User: The target is a bacterial thioesterase.

Target sequence: MKAFYHHEFVVPLEAIDRNGHVNNVAYVQWMQDVAVAHATSVGCTAETQALGATWVARSHQITYLRPAFGGDRLRLTTWITTLRKARSTRQYKFLRLSDDTVLATGATDWVFVDAVSHRPRTIPASVSGCFELVPAAENL

Starting binder: MTPREQVRAIVESTDDMEPKLNLDKANAYANGFALKVTLFPDPARGIVRAEGKFFDKNGKLLVYHKLKFKNGILQKFRFV

Folding the sequences together gives this model.
């Protein structure tokens, strides 16, 4: 099972703000979408639901480095660096394919919680076993 | 609330982030600097706290902002 999940797309016009750049929050939406796609592809989404649990974000971090423009072809890559107790850290990298420019990076700190009470729950092996982790020293 | 719904709530409450963060981003692009934004959602209260850190091209921290949004409306803004 690959530790990295890749999603390639063309920046749609609706993501462009009045300054001609991708707006700040479009990155957060794309991060969420790819995180869900990755988790679903490895069976984490279904298992979490079966356990009566869900994931809540404690924080989202975005580092904006270079502008993205409408029509740019991007590769969004995501991976998980830690998965212990009730917490997981997910990383993201936005690459423009035409010139290999890193446009932005991101991280999300997730908490595994009971779906009803929202109290933290220890991540069981059936969930943590879905992922192959990438140590922080080997980040893209 | 699912992880997707929680992120959607954050996006909707910060869709047009406070103009000073947008200005810092524009300055980062113009000067080869970096803007790092961290969002701390509290959807049960309709609150998002945010931190904006603006770095020069050598990684020196130039500006540090703290913000609080409630239901998408800026309540507090401060320099650190």
């Amino acid at each position: 099972m690959k530790a990295f999940y890749h999603h390639e797309f063309v920046v749609p016009l609706e993501a462009i703000d009045r300054n001609g750049h991708v707006n700040n929050v479009a990155y957060v939406q794309w991060m969420q979408d790819v995180a869900v796609a990755h988790a679903t592809s490895v069976g984490c989404t279904a298992e979490t639901q079966a356990l009566g649990a869900t994931w809540v974000a404690r924080s989202h971090q975005i580092t904006y480095l270079r502008p993205a423009f409408g029509g740019d072809r991007l590769r969004l890559t995501t991976w998980i660096t830690t998965l212990r107790k009730a917490r997981s850290t997910r990383q993201y990298k936005f690459l423009r394919l035409s010139d290999d420019t890193v446009l932005a990076t991101g991280a999300t700190d997730w908490v595994f919680v009971d779906a009803v009470s929202h109290r933290p729950r220890t991540i069981p092996a059936s969930v943590s076993g879905c992922f192959e982790l990438v140590p922080a020293a080997e980040n893209l | 609330m699912t992880p997707r719904e929680q992120v959607r709530a954050i996006v909707e409450s910060t869709d047009d982030m406070e103009p000073k963060l947008n200005l810092d981003k524009a300055n980062a692009y113009a000067n080869g600097f970096a803007l790092k934004v961290t969002l701390f959602p509290d959807p049960a209260r309709g609150i998002v706290r945010a931190e904006g850190k603006f770095f020069d091209k050598n990684g020196k921290l130039l500006v540090y902002h703290k913000l609080k949004f409630k239901n998408g409306i800026l309540q507090k803004f401060r320099f650190v």

Reply: All structures and binding effects here are computed, and would take experiments to confirm.

User: The first candidate changes binder phenylalanine 33 to glutamate and proline 41 to aspartate. Phe33 grazes target Tyr64, Leu65 and Arg66, and Pro41 grazes target Ala57, Arg58 and Ser59. Is binding preserved, improved or reduced?

Reply: Greatly reduced, in the prediction. No reliable binding pose emerges. Negative charges may suit these margins poorly, but neither substitution can be blamed alone.

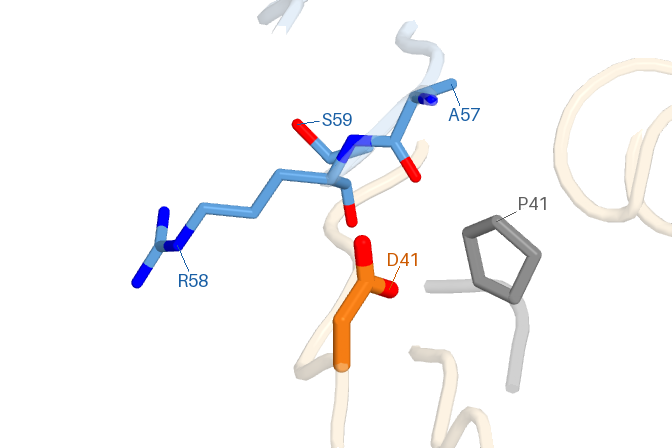
Proline 41 to aspartate, overlaid on the earlier pose, with the old side chain gray, the new orange, and target Ala57, Arg58 and Ser59 blue. Each close-up shows one of several predicted models, with close polar atoms joined by dashes; the discussion ignores those that don't recur across predictions.

User: Next come alanine 30 to glutamate, lysine 36 to glutamate and glutamate 51 to lysine. Only Lys36 has a steady partner, target Gln61. True or false: binding changes very little.

Reply: False; predicted binding deteriorates. Glu36 still meets target Gln61, but the binder shifts and its first helix loses contacts, including Arg4's salt bridge to target Asp33. Redistributed charge may be responsible.

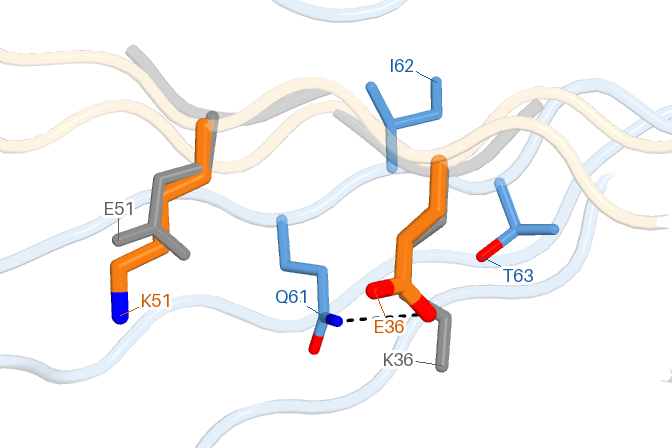
Lysine 36 to glutamate and glutamate 51 to lysine, with target Gln61, Ile62 and Thr63.

User: In the binder's first strand, Val37 pairs backbones with target Ile62 and rests against target Tyr64. Would binding be better or worse after valine 37 to tyrosine?

Reply: Much worse, apparently, with no dependable pose predicted. The bulky ring probably obstructs strand pairing.

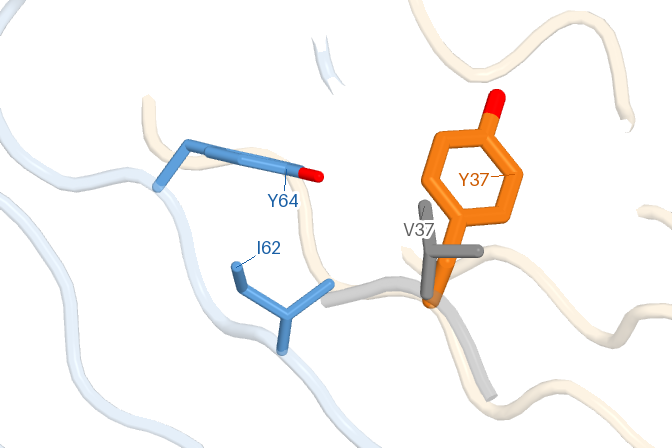
Valine 37 to tyrosine, with target Ile62 and Tyr64.

User: Take threonine 2 to serine, leucine 23 to glutamine and tyrosine 29 to alanine. Thr2 brushes target Thr54, Leu23 has no steady partner, and Tyr29 lies against target His21 and Tyr64 through Pro67. Is binding preserved, improved or reduced?

Reply: Improved, as modelled, making this candidate the incumbent, the design later substitutions build on. Ser2 has no lasting contact, Gln23 brushes target Asn19, and Ala29 keeps only target Pro67. Binder Glu18, Leu21 and Asn22 gain packing against target Val25, Asn24 and Asp17, respectively. That may outweigh the losses, which include binder Arg4's salt bridge, but no substitution earns individual credit.

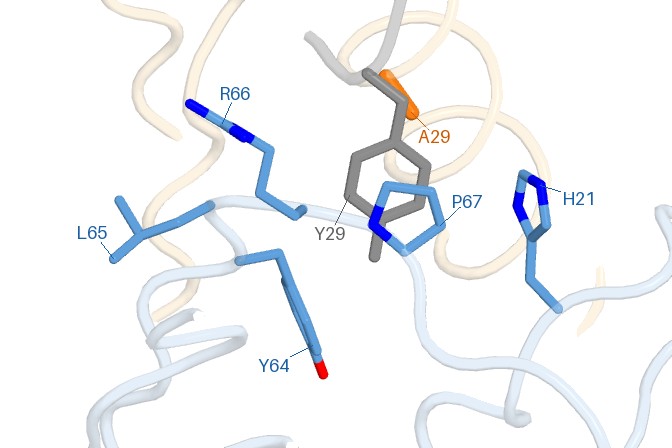
Tyrosine 29 to alanine, with target His21 and Tyr64 through Pro67.

User: Binder Lys36 touches target Gln61 and Thr63, while Val37 meets target Ile62 and Tyr64. True or false: lysine 36 to isoleucine with valine 37 to alanine changes little.

Reply: False; computed binding deteriorates sharply, leaving no convincing pose. Alanine may be too small to support target Tyr64, though either substitution could be responsible.

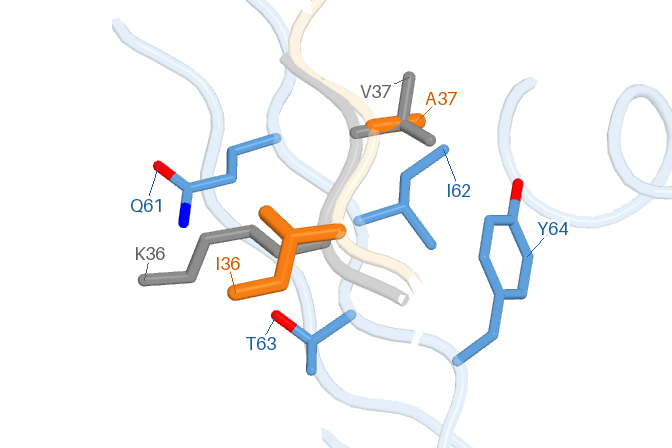
Valine 37 to alanine and lysine 36 to isoleucine, with target Gln61 through Tyr64.

User: Consider glutamine 23 to leucine, alanine 34 to arginine and leucine 35 to phenylalanine. Gln23 skims target Asn19, Ala34 skims target Tyr64 and Leu65, and Leu35 packs and pairs backbones with that tyrosine. Better or worse?

Reply: Much worse, by prediction, and the binder cannot be placed reliably. Larger side chains may crowd the paired strands.

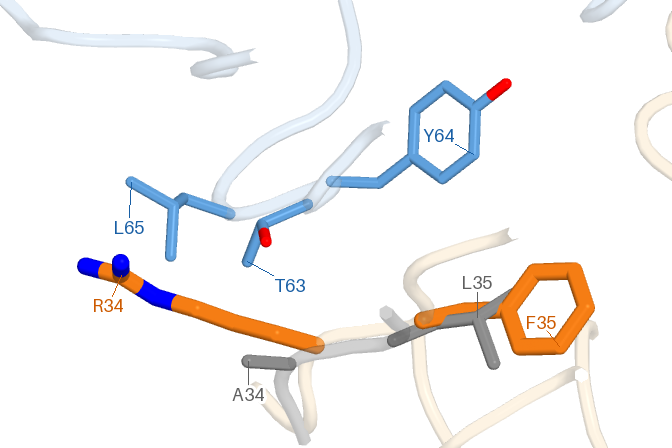
Leucine 35 to phenylalanine and alanine 34 to arginine, overlaid on the earlier pose, with target Thr63, Tyr64 and Leu65.

User: Binder loop residue Phe33 lightly touches target Tyr64 and Leu65. Does phenylalanine 33 to isoleucine preserve, improve or reduce binding?

Reply: It reduces expected binding. Ile33 grazes only target Tyr64, and binder Thr38 loses packing against target Gln61. The ring may help position the adjoining strand.

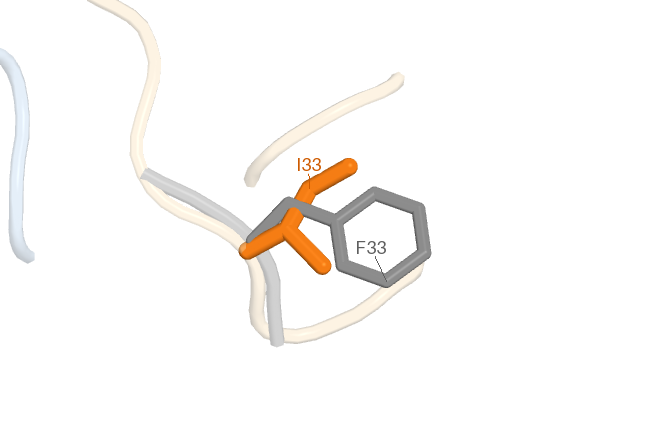
Phenylalanine 33 to isoleucine, with no target residue near enough to draw.

User: In the binder's second helix, Asn22 touches target Asp17 and hydrogen-bonds to target Asn23 and Asn24. True or false: asparagine 22 to glutamine makes little difference.

Reply: False; modelled binding falls steeply. Gln22 hydrogen-bonds to target Asp17 instead, and binder Lys25 loses its salt bridge to that residue. One extra methylene seems to upset a closely fitted polar network.

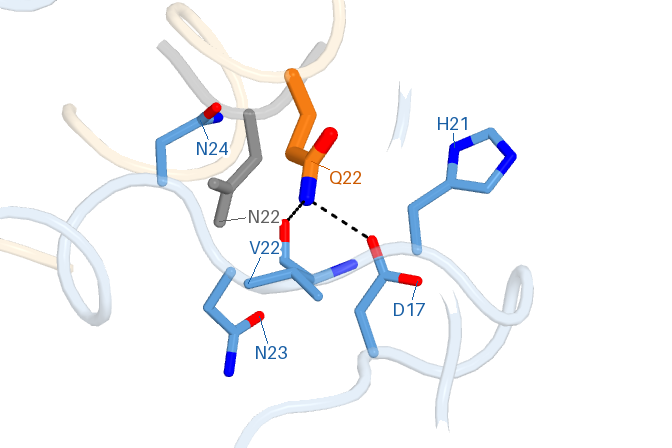
Asparagine 22 to glutamine, with target Asp17 and His21 through Asn24.

User: Binder Glu18 hydrogen-bonds to target Asn23 and Asn24 and leans on target Val25; Pro41 grazes target Ala57 through Ser59. Better or worse after glutamate 18 to aspartate and proline 41 to glutamate?

Reply: Far worse, with no trustworthy pose predicted. Aspartate may lack reach, or an acid at 41 may be unwelcome; this candidate cannot separate the two.

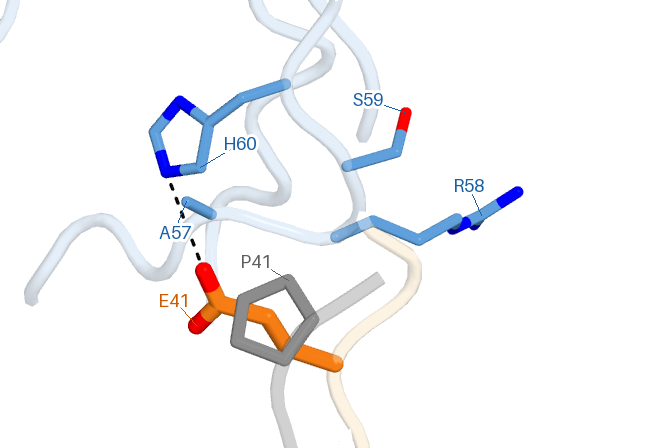
Proline 41 to glutamate, with target Ala57 through His60.

User: Binder Lys25 forms a salt bridge with target Asp17, hydrogen-bonds to target Val22's backbone and lies along target Asn24 and Tyr64. Is binding preserved, improved or reduced following lysine 25 to leucine?

Reply: Strongly reduced, as computed. Leucine keeps the packing but neither polar interaction, suggesting that the charged tip matters.

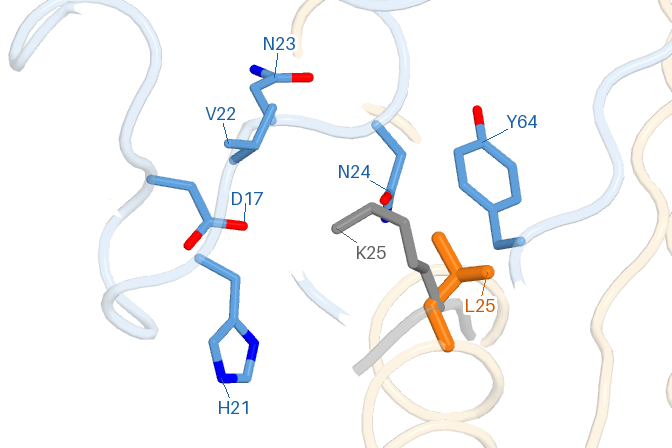
Lysine 25 to leucine, with target Asp17, Val22, Asn24 and Tyr64.

User: Binder Gln23 only brushes target Asn19. True or false: glutamine 23 to lysine changes little.

Reply: False; predicted binding deteriorates greatly. Lys23 finds no steady partner, but so small a contact loss does not explain the drop.

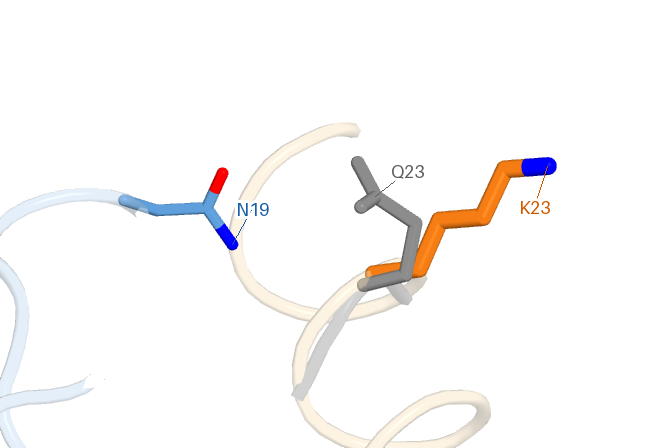
Glutamine 23 to lysine, with target Asn19.

User: Binder Pro19 has no lasting target contact, and Leu21 rests on target Asn24. Better or worse after proline 19 to histidine and leucine 21 to methionine?

Reply: Better, by prediction, and this becomes the incumbent. His19 grazes target Arg18, Met21 retains the packing, and binder Gln23 now hydrogen-bonds to target Asn19, although Val37 slips off target Tyr64. Perhaps the helix settles more favorably.

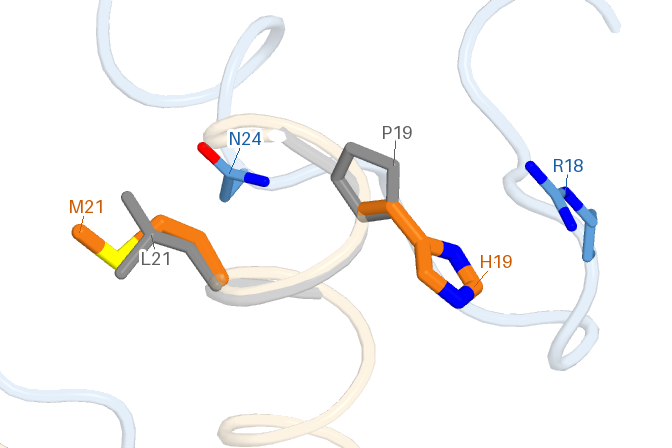
Leucine 21 to methionine and proline 19 to histidine, with target Arg18 and Asn24.

User: Binder Ala29 touches target Pro67. Is binding preserved, improved or reduced following alanine 29 to tyrosine?

Reply: Improved, as modelled, giving a new incumbent. The ring spans target His21 and Tyr64 through Pro67, and binder Val37 regains target Tyr64. Broader packing probably helps, suggesting that the earlier alanine candidate advanced despite losing this ring.

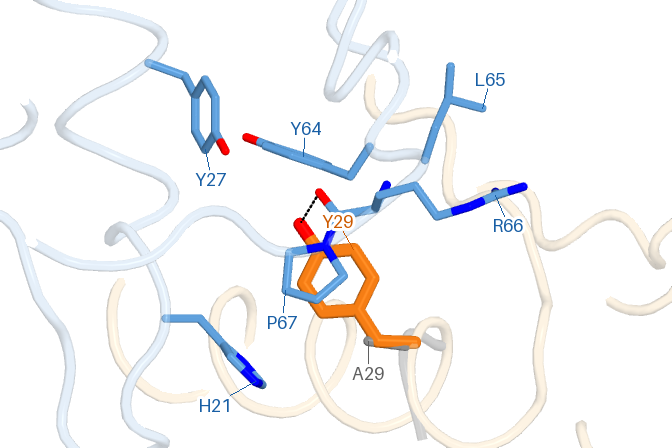
Alanine 29 to tyrosine, with target His21, Tyr27 and Tyr64 through Pro67.

User: Binder Met21 sits against target Asn24. True or false: methionine 21 to leucine changes little.

Reply: True, in the prediction, so the incumbent stays. Leucine makes the same contact, hinting that His19 mattered more in the earlier pair.

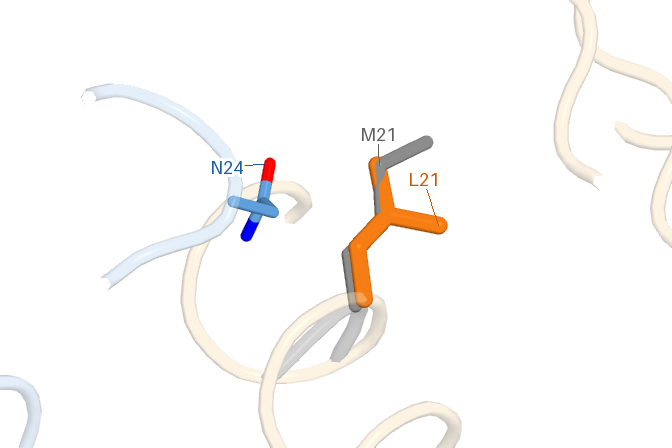
Methionine 21 to leucine, with target Asn24.

User: Now combine serine 2 to threonine, aspartate 15 to proline and methionine 21 to leucine. Only Met21 has a steady partner, target Asn24. Better or worse?

Reply: Neither; expected binding is similar, and the incumbent remains. Leu21 keeps that contact, while both loop positions stay unengaged, which probably explains their tolerance.

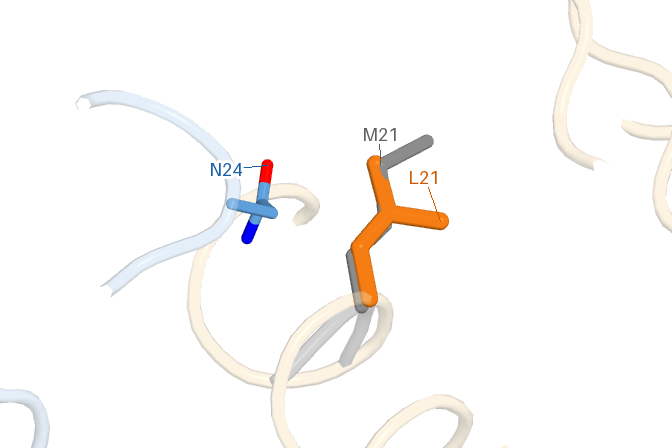
Methionine 21 to leucine within the combined candidate, with target Asn24.

User: Binder Gln23 hydrogen-bonds to target Asn19, and Tyr29 covers target His21 and Tyr64 through Pro67. Is binding preserved, improved or reduced following glutamine 23 to asparagine and tyrosine 29 to arginine?

Reply: Greatly reduced, as computed. Asn23 loses the bond, Arg29 keeps only target Pro67, and the binder shifts, shedding contacts at its Glu18 and Asn22. The shorter amide and missing ring may both contribute.

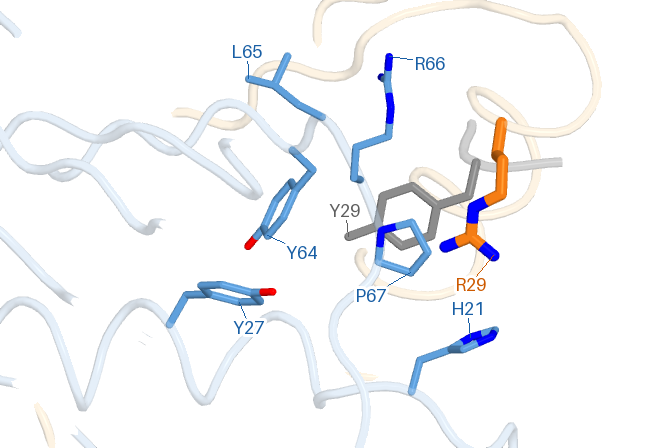
Tyrosine 29 to arginine, with target His21, Tyr27 and Tyr64 through Pro67.

User: Binder Glu18 hydrogen-bonds to target Asn23, packs against it and target Val25, and bonds through its backbone to target Asn24. True or false: glutamate 18 to tyrosine changes little.

Reply: False; predicted binding deteriorates. Tyr18 keeps the packing and backbone bond, but neither it nor binder Asn22 now hydrogen-bonds to target Asn23. The carboxylate probably helps organize that network.

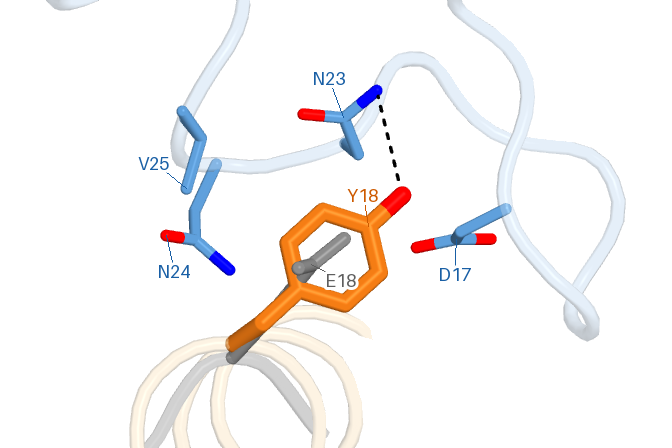
Glutamate 18 to tyrosine, with target Asp17, Asn23, Asn24 and Val25.

User: Which design is best overall, and what does this target want?

Reply: The incumbent, predicted to bind far better than the start, is: MSPREQVRAIVESTDDMEHKMNQDKANAYANGFALKVTLFPDPARGIVRAEGKFFDKNGKLLVYHKLKFKNGILQKFRFV

It carries threonine 2 to serine, proline 19 to histidine, leucine 21 to methionine and leucine 23 to glutamine.

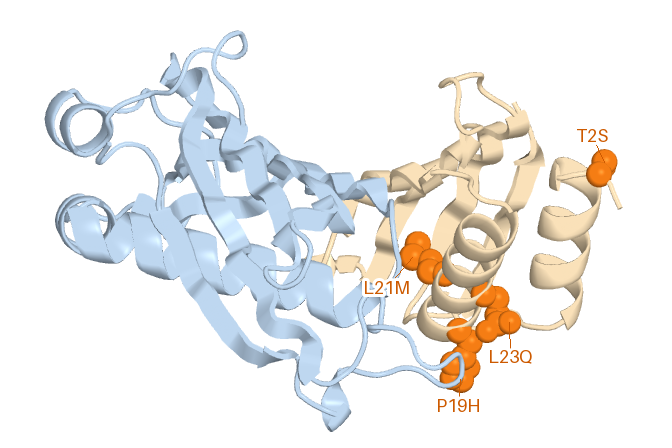
The final complex, with the target pale blue, the binder pale orange, and side chains differing from the start as orange spheres.

The predictions favor a binder helix with precisely sized polar side chains, Glu18, Asn22, Gln23 and Lys25, facing target Asp17, Asn19, Asn23 and Asn24. They also favor tyrosine at binder position 29, covering target His21 and Tyr64 through Pro67, while position 21 accepts leucine or methionine.

Alongside, binder Leu35, Val37 and Leu39 pair backbones with target Tyr64, Ile62 and His60, and the predictions favor keeping valine at 37 and phenylalanine at 33. They disfavor lengthening binder Asn22, removing Lys25's charge, lysine at 23, and tyrosine at 18 or 37. Acids at 41 and extra bulk at 34 and 35 also look risky, though that evidence comes only from combined substitutions.